The target is an iron chaperone from Bacteroidota.

Target sequence: MNKTYKTIDEYIDLQEPRVRSVLERVRKAISKAAPNATETISYAMPTFKYYGYLVHFAVFKNHIGLYPSPDVIVAFEEELKEYKTSKKAVQFLLHKPIPYDLIANITKFRVKQNYDKAKKI

Starting minibinder sequence: QNLSKKILEKIEMVVDMFKDGDFDSIEEVFNFLYQVMKEDNESKKEIRKAFKRLAKLIGEDDVEKYFKIID

All structures and binding outcomes here are computational predictions, not measurements.

The first step is K10W, and the predicted change in binding is a decrease. Binder K10, on helix 1, only grazes target Y43. The tryptophan variant cannot be placed reliably on the target, so crowding by the large ring is only a possible explanation. The starting sequence remains the working design.

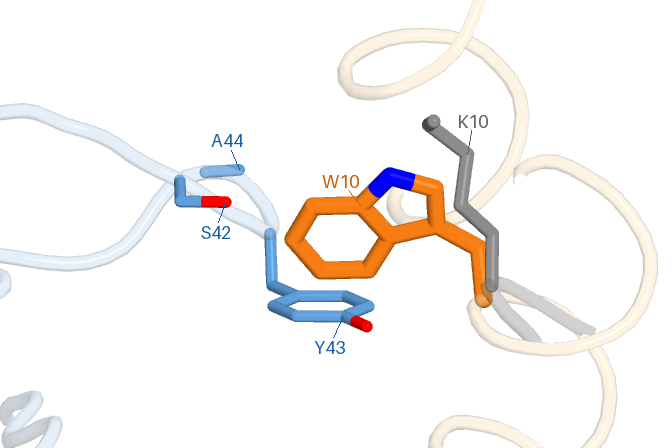
K10W near target S42, Y43 and A44, with the variant laid onto the earlier pose, the old side chain gray, the new one orange and target residues blue. These views use one predicted model apiece and draw its polar contacts as dashes; the text counts only contacts that most of the models share.

The F32Q variant is predicted to perform about on par with the working design. On binder helix 2, F32 rests against target A44, whereas glutamine hydrogen-bonds to the backbone of target Y43. The polar contact appears to compensate for the lost packing, and F32 stays.

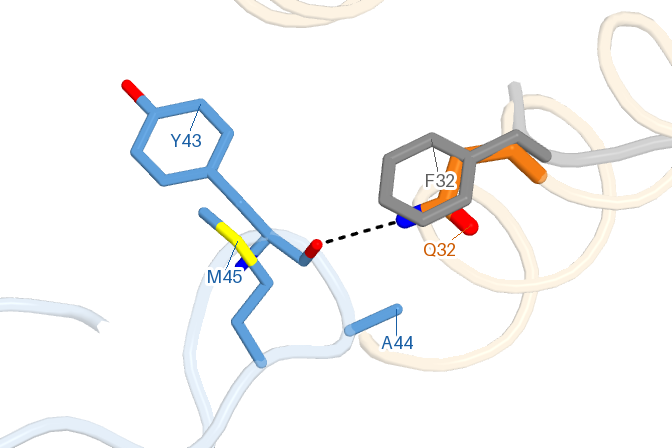
F32Q beside target Y43, A44 and M45.

Modelling E12R/V36D suggests essentially unchanged binding. On helix 1, E12R gives up a salt bridge to target K88. On helix 2, where V36 packed against target Y43, aspartate contacts both Y43 and A44 and hydrogen-bonds to their backbone. Binder E39 loses its bonds to that same backbone and its contact with target S42, while binder D24 gains contact with target K61. Gains and losses may cancel, and neither mutation is kept.

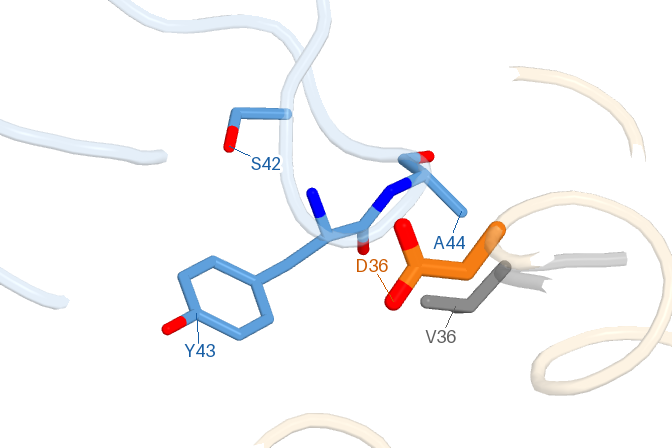
V36D beside target S42, Y43 and A44.

Carrying M17L, the binder is expected to be weaker than the working design. M17, on helix 1, lies against target F60 and Y67, and the variant has no dependable pose. Leucine is also hydrophobic, so the loss may reflect a need for methionine's flexible, unbranched shape. M17 is retained.

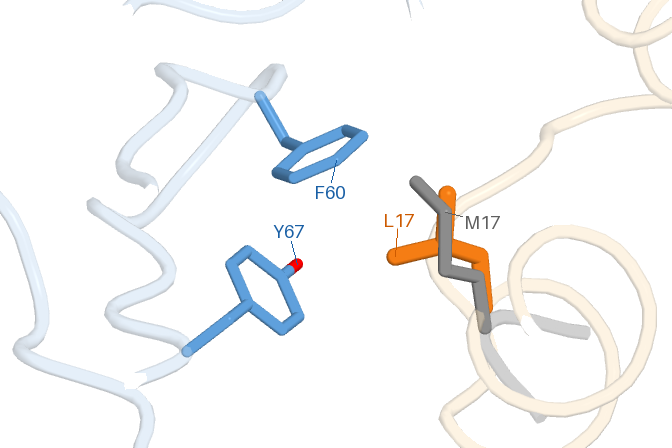
M17L with target F60 and Y67.

With M17S, the binder is predicted to hold the target far more loosely. Again the binding geometry is uncertain, but serine is probably too short and polar to replace methionine against the rings of target F60 and Y67. The mutation is dropped.

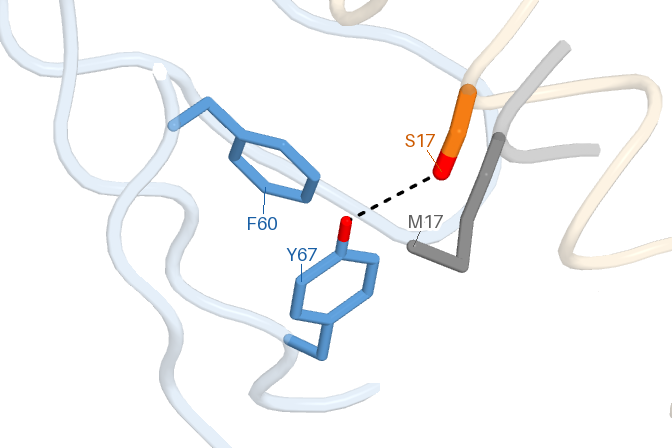
M17S with target F60 and Y67.

For Q35K/V36A, the computed change in binding is an increase. On helix 2, position 35 trades a hydrogen bond to the backbone of target K3 for packing against target N2 and Y5. Binder A36 preserves valine's contact with target Y43, which binder F32 now also reaches. Lysine's long chain or the room freed by alanine could be responsible, but this step does not separate them. Both mutations enter the working design.

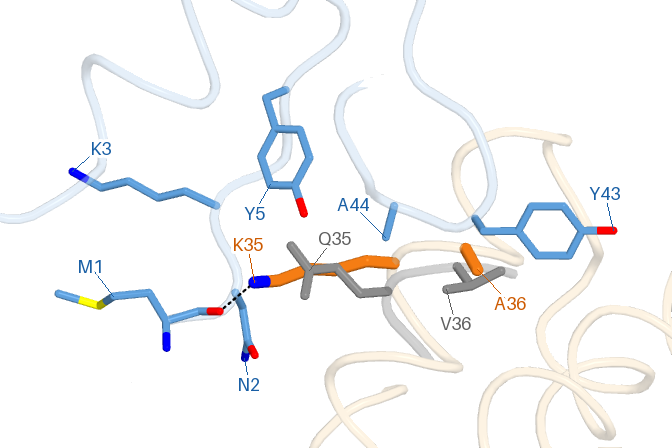
Q35K/V36A among target M1, N2, K3, Y5, Y43 and A44.

The Y34W variant is predicted to perform better than the working design. Y34, on helix 2, has no persistent contact with the target, whereas tryptophan lies against target N2 and T4. The larger ring system probably extends the interface along the target's N-terminal loop. W34 is carried forward.

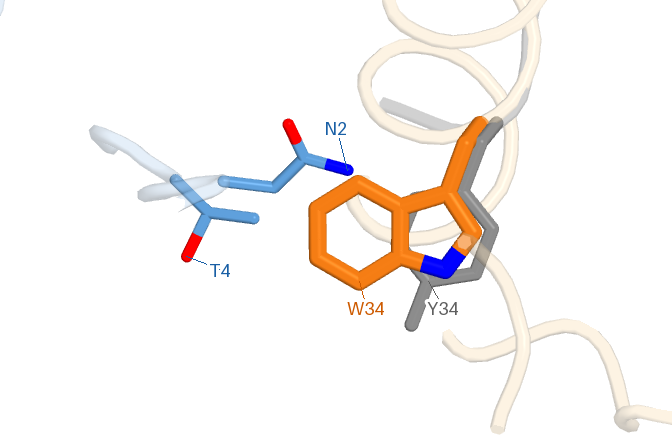
Y34W with target N2 and T4.

Modelling K35N suggests much poorer binding. Binder K35 packs against target Y5, but asparagine only skims target N2, K3 and A44. It likely lacks the hydrocarbon length to reach the tyrosine, and added packing between binder D16 and target K88 does not make up the loss. K35 stays.

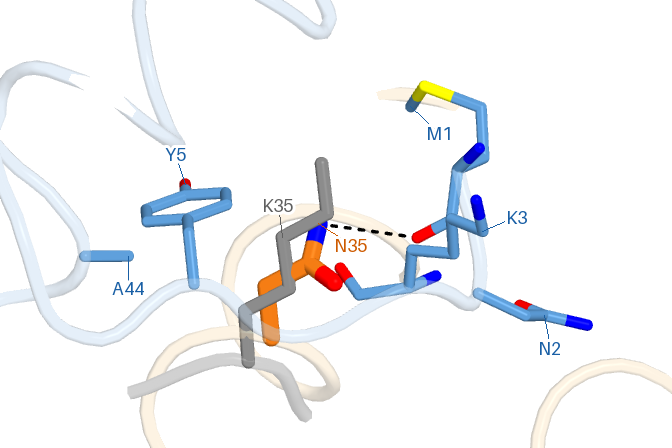
K35N among target M1, N2, K3, Y5 and A44.

Carrying D24S, the binder is expected to be stronger than the working design. In the loop between helices 1 and 2, D24 rests against target K61, which serine hardly reaches. Neighbouring binder F23, however, gains contact with target F60. The smaller residue may let the loop settle into this aromatic packing, and S24 is adopted.

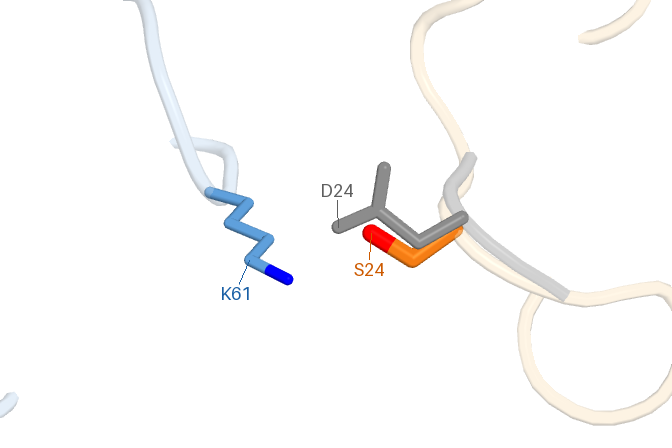
D24S beside target K61.

With D16Q, the binder is predicted to bind more loosely. D16, on helix 1, both packs against target K88 and forms a salt bridge with it. Neutral glutamine keeps only the packing, which points to the charge pair as the useful feature. D16 is retained.

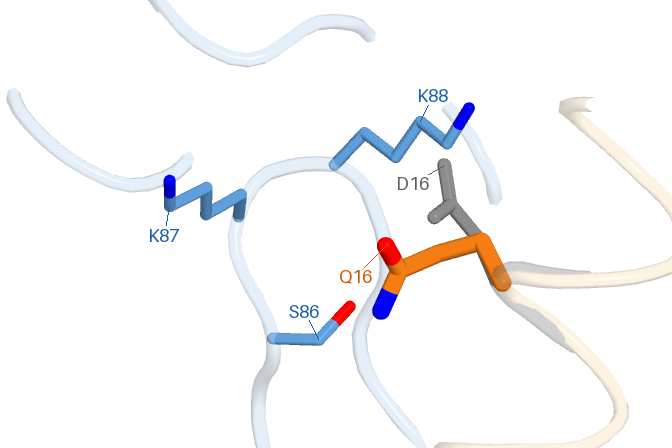
D16Q near target S86, K87 and K88.

For M13V/D16W, the computed change in binding is a large decrease. On helix 1, M13 spans target Y43 and M45, while the shorter valine reaches only Y43. Tryptophan still lies against target K88 but cannot form the salt bridge. The preceding step suggests that the lost charge accounts for some of the decline, and reduced packing may add to it. Neither mutation is kept.

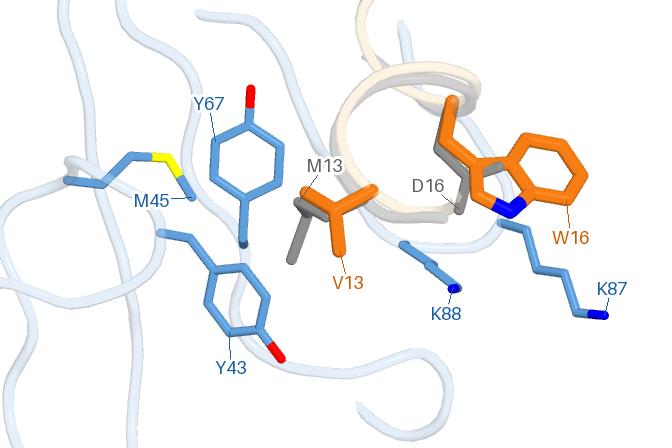
M13V/D16W with target Y43, M45, Y67, K87 and K88.

The E9R/E39I variant is predicted to outperform the working design. Position 9, on helix 1, only brushes target Y43 with either residue. On helix 2, E39 packs against target I41 and S42 and hydrogen-bonds to the backbone of Y43 and A44, whereas isoleucine nestles among target T4, Y5, I41 and A44. Binder K38 gains contact with target T4, while binder K35 loses target Y5. Nonpolar packing at position 39 is the likelier source of the gain, although the charge reversal at position 9 is not tested alone. Both mutations are carried forward.

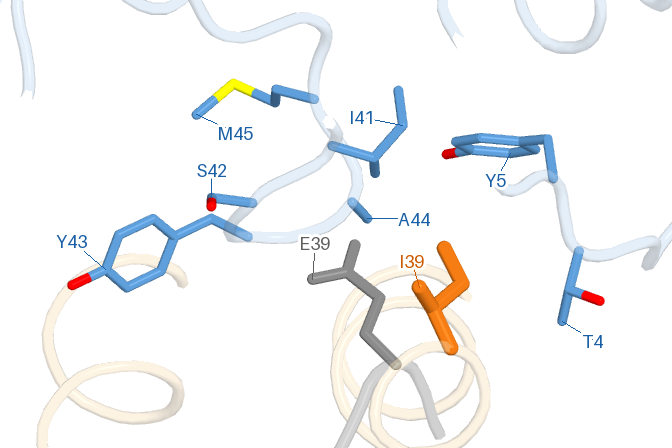
E39I among target T4, Y5, I41, S42, Y43, A44 and M45.

Modelling K38V/K52I suggests little or no change in binding. Valine at position 38 of helix 2 contacts target T4 as lysine does, so this contact does not seem to need a charge. Position 52, on helix 3, makes no lasting target contact in either form. The working design is unchanged.

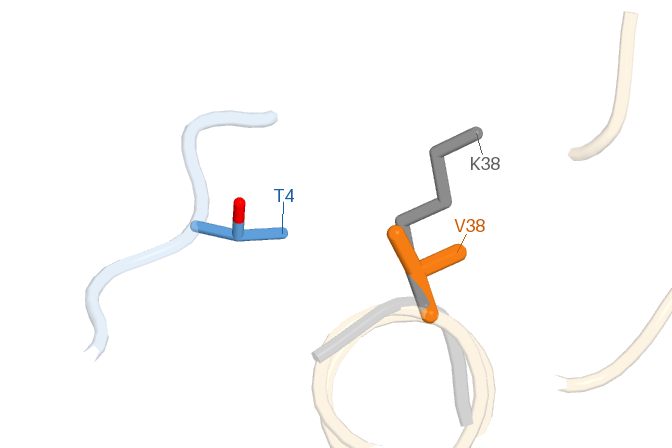
K38V beside target T4.

Carrying D16L/D20P/F23L, the binder is expected to be far weaker than the working design. The mutations remove the salt bridge from binder D16 to target K88 and the F23 ring that meets target F60. They also replace binder D20, which hydrogen-bonds to target S86 and, through its own backbone, to target K84 and Q91. Proline may distort the end of helix 1, but no reliable pose emerges and the causes cannot be separated. All three are discarded.

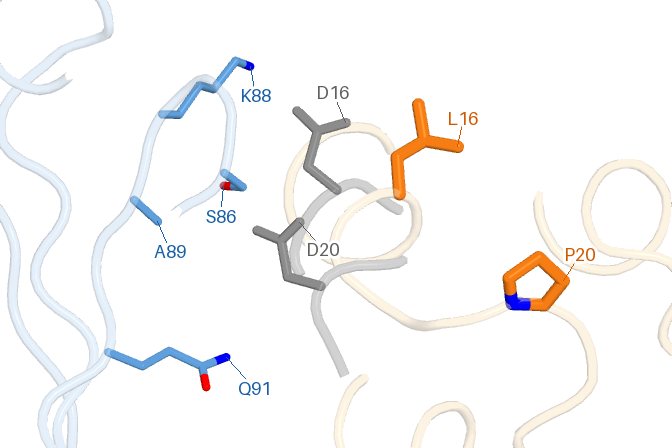
D16L/D20P near target S86, K88, A89 and Q91, with the variant laid onto the earlier pose.

With I39L, the binder is predicted to bind much more loosely. Leucine keeps the contacts with target T4, Y5 and A44 but loses target I41. Because the two side chains are isomers, the result suggests that the position of the branch matters here, beyond hydrophobicity alone. I39 stays.

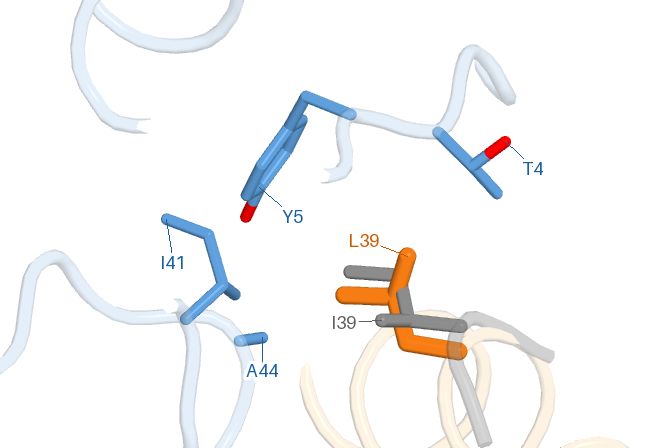
I39L among target T4, Y5, I41 and A44.

For M17F, the computed change in binding is a steep decrease. Phenylalanine maintains contact with target F60 and Y67 and adds target M45. Around it, binder M13 loses target M45, and binder F32 shifts from target Y43 to F60. The rigid ring seems to disturb its neighbours' packing, so M17 is retained.

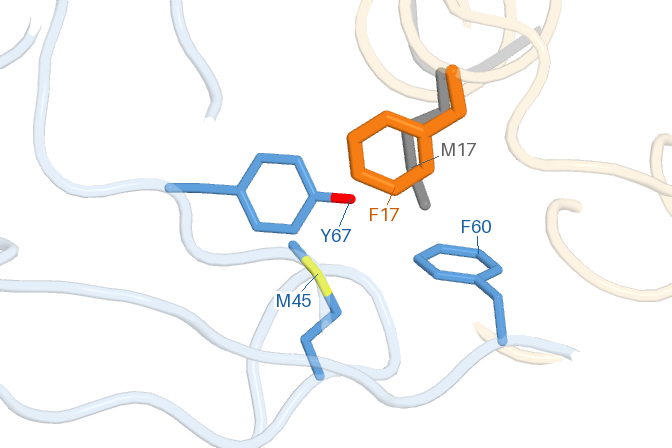
M17F with target M45, F60 and Y67.

The V15A/F32H/E64K variant is predicted to perform better than the working design. Binder F32 at this stage lies against target Y43, A44 and M45, while histidine keeps A44 and hydrogen-bonds to the Y43 backbone. Positions 15 (helix 1) and 64 (helix 4) have no sustained target contact before or after. Histidine may help by combining packing with the bond that glutamine made earlier without benefit, but the other mutations could act indirectly. All three are kept.

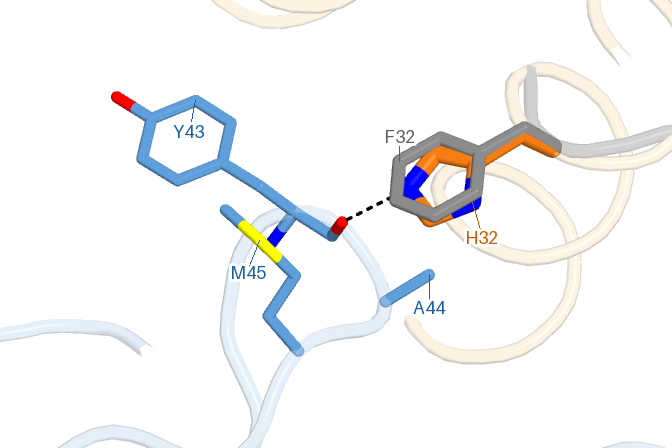
F32H beside target Y43, A44 and M45.

The best design overall carries E9R/V15A/D24S/F32H/Y34W/Q35K/V36A/E39I/E64K. It is predicted to bind far better than the starting design, and its interface is modelled with confidence.

Final sequence: QNLSKKILRKIEMVADMFKDGDFSSIEEVFNHLWKAMKIDNESKKEIRKAFKRLAKLIGEDDVKKYFKIID

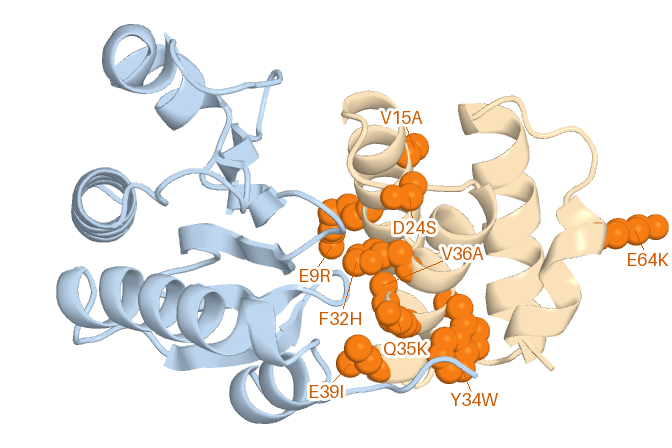
The whole final complex, with the target pale blue, the binder pale orange and side chains that differ from the start as orange spheres.

Against this target, the predictions favor flexible hydrophobic residues and an acidic anchor on binder helix 1. Methionine at position 17 suits target F60 and Y67, methionine at 13 spans target Y43 and M45, and aspartate at 16 pairs with target K88. Binder D20 hydrogen-bonds to target S86 and Q91, and binder D22 to target H63, Y67 and Q91, though neither is tested individually. A small serine at loop position 24 is favored, with binder F23 against target F60.

On helix 2, the predictions favor close packing against the target's N-terminal loop and its I41 to A44 segment, with tryptophan at binder position 34, a long lysine at 35 and β-branched isoleucine at 39. A hydrogen-bonding histidine at 32 and a small alanine at 36 also fit, although each arrives alongside other mutations. The changes to avoid, by these predictions, are tryptophan at 10, loss of the charge at 16, leucine, serine or phenylalanine at 17, asparagine at 35 and leucine at 39. At positions 17 and 39 especially, side-chain shape appears to matter enough that one hydrophobic residue cannot simply stand in for another.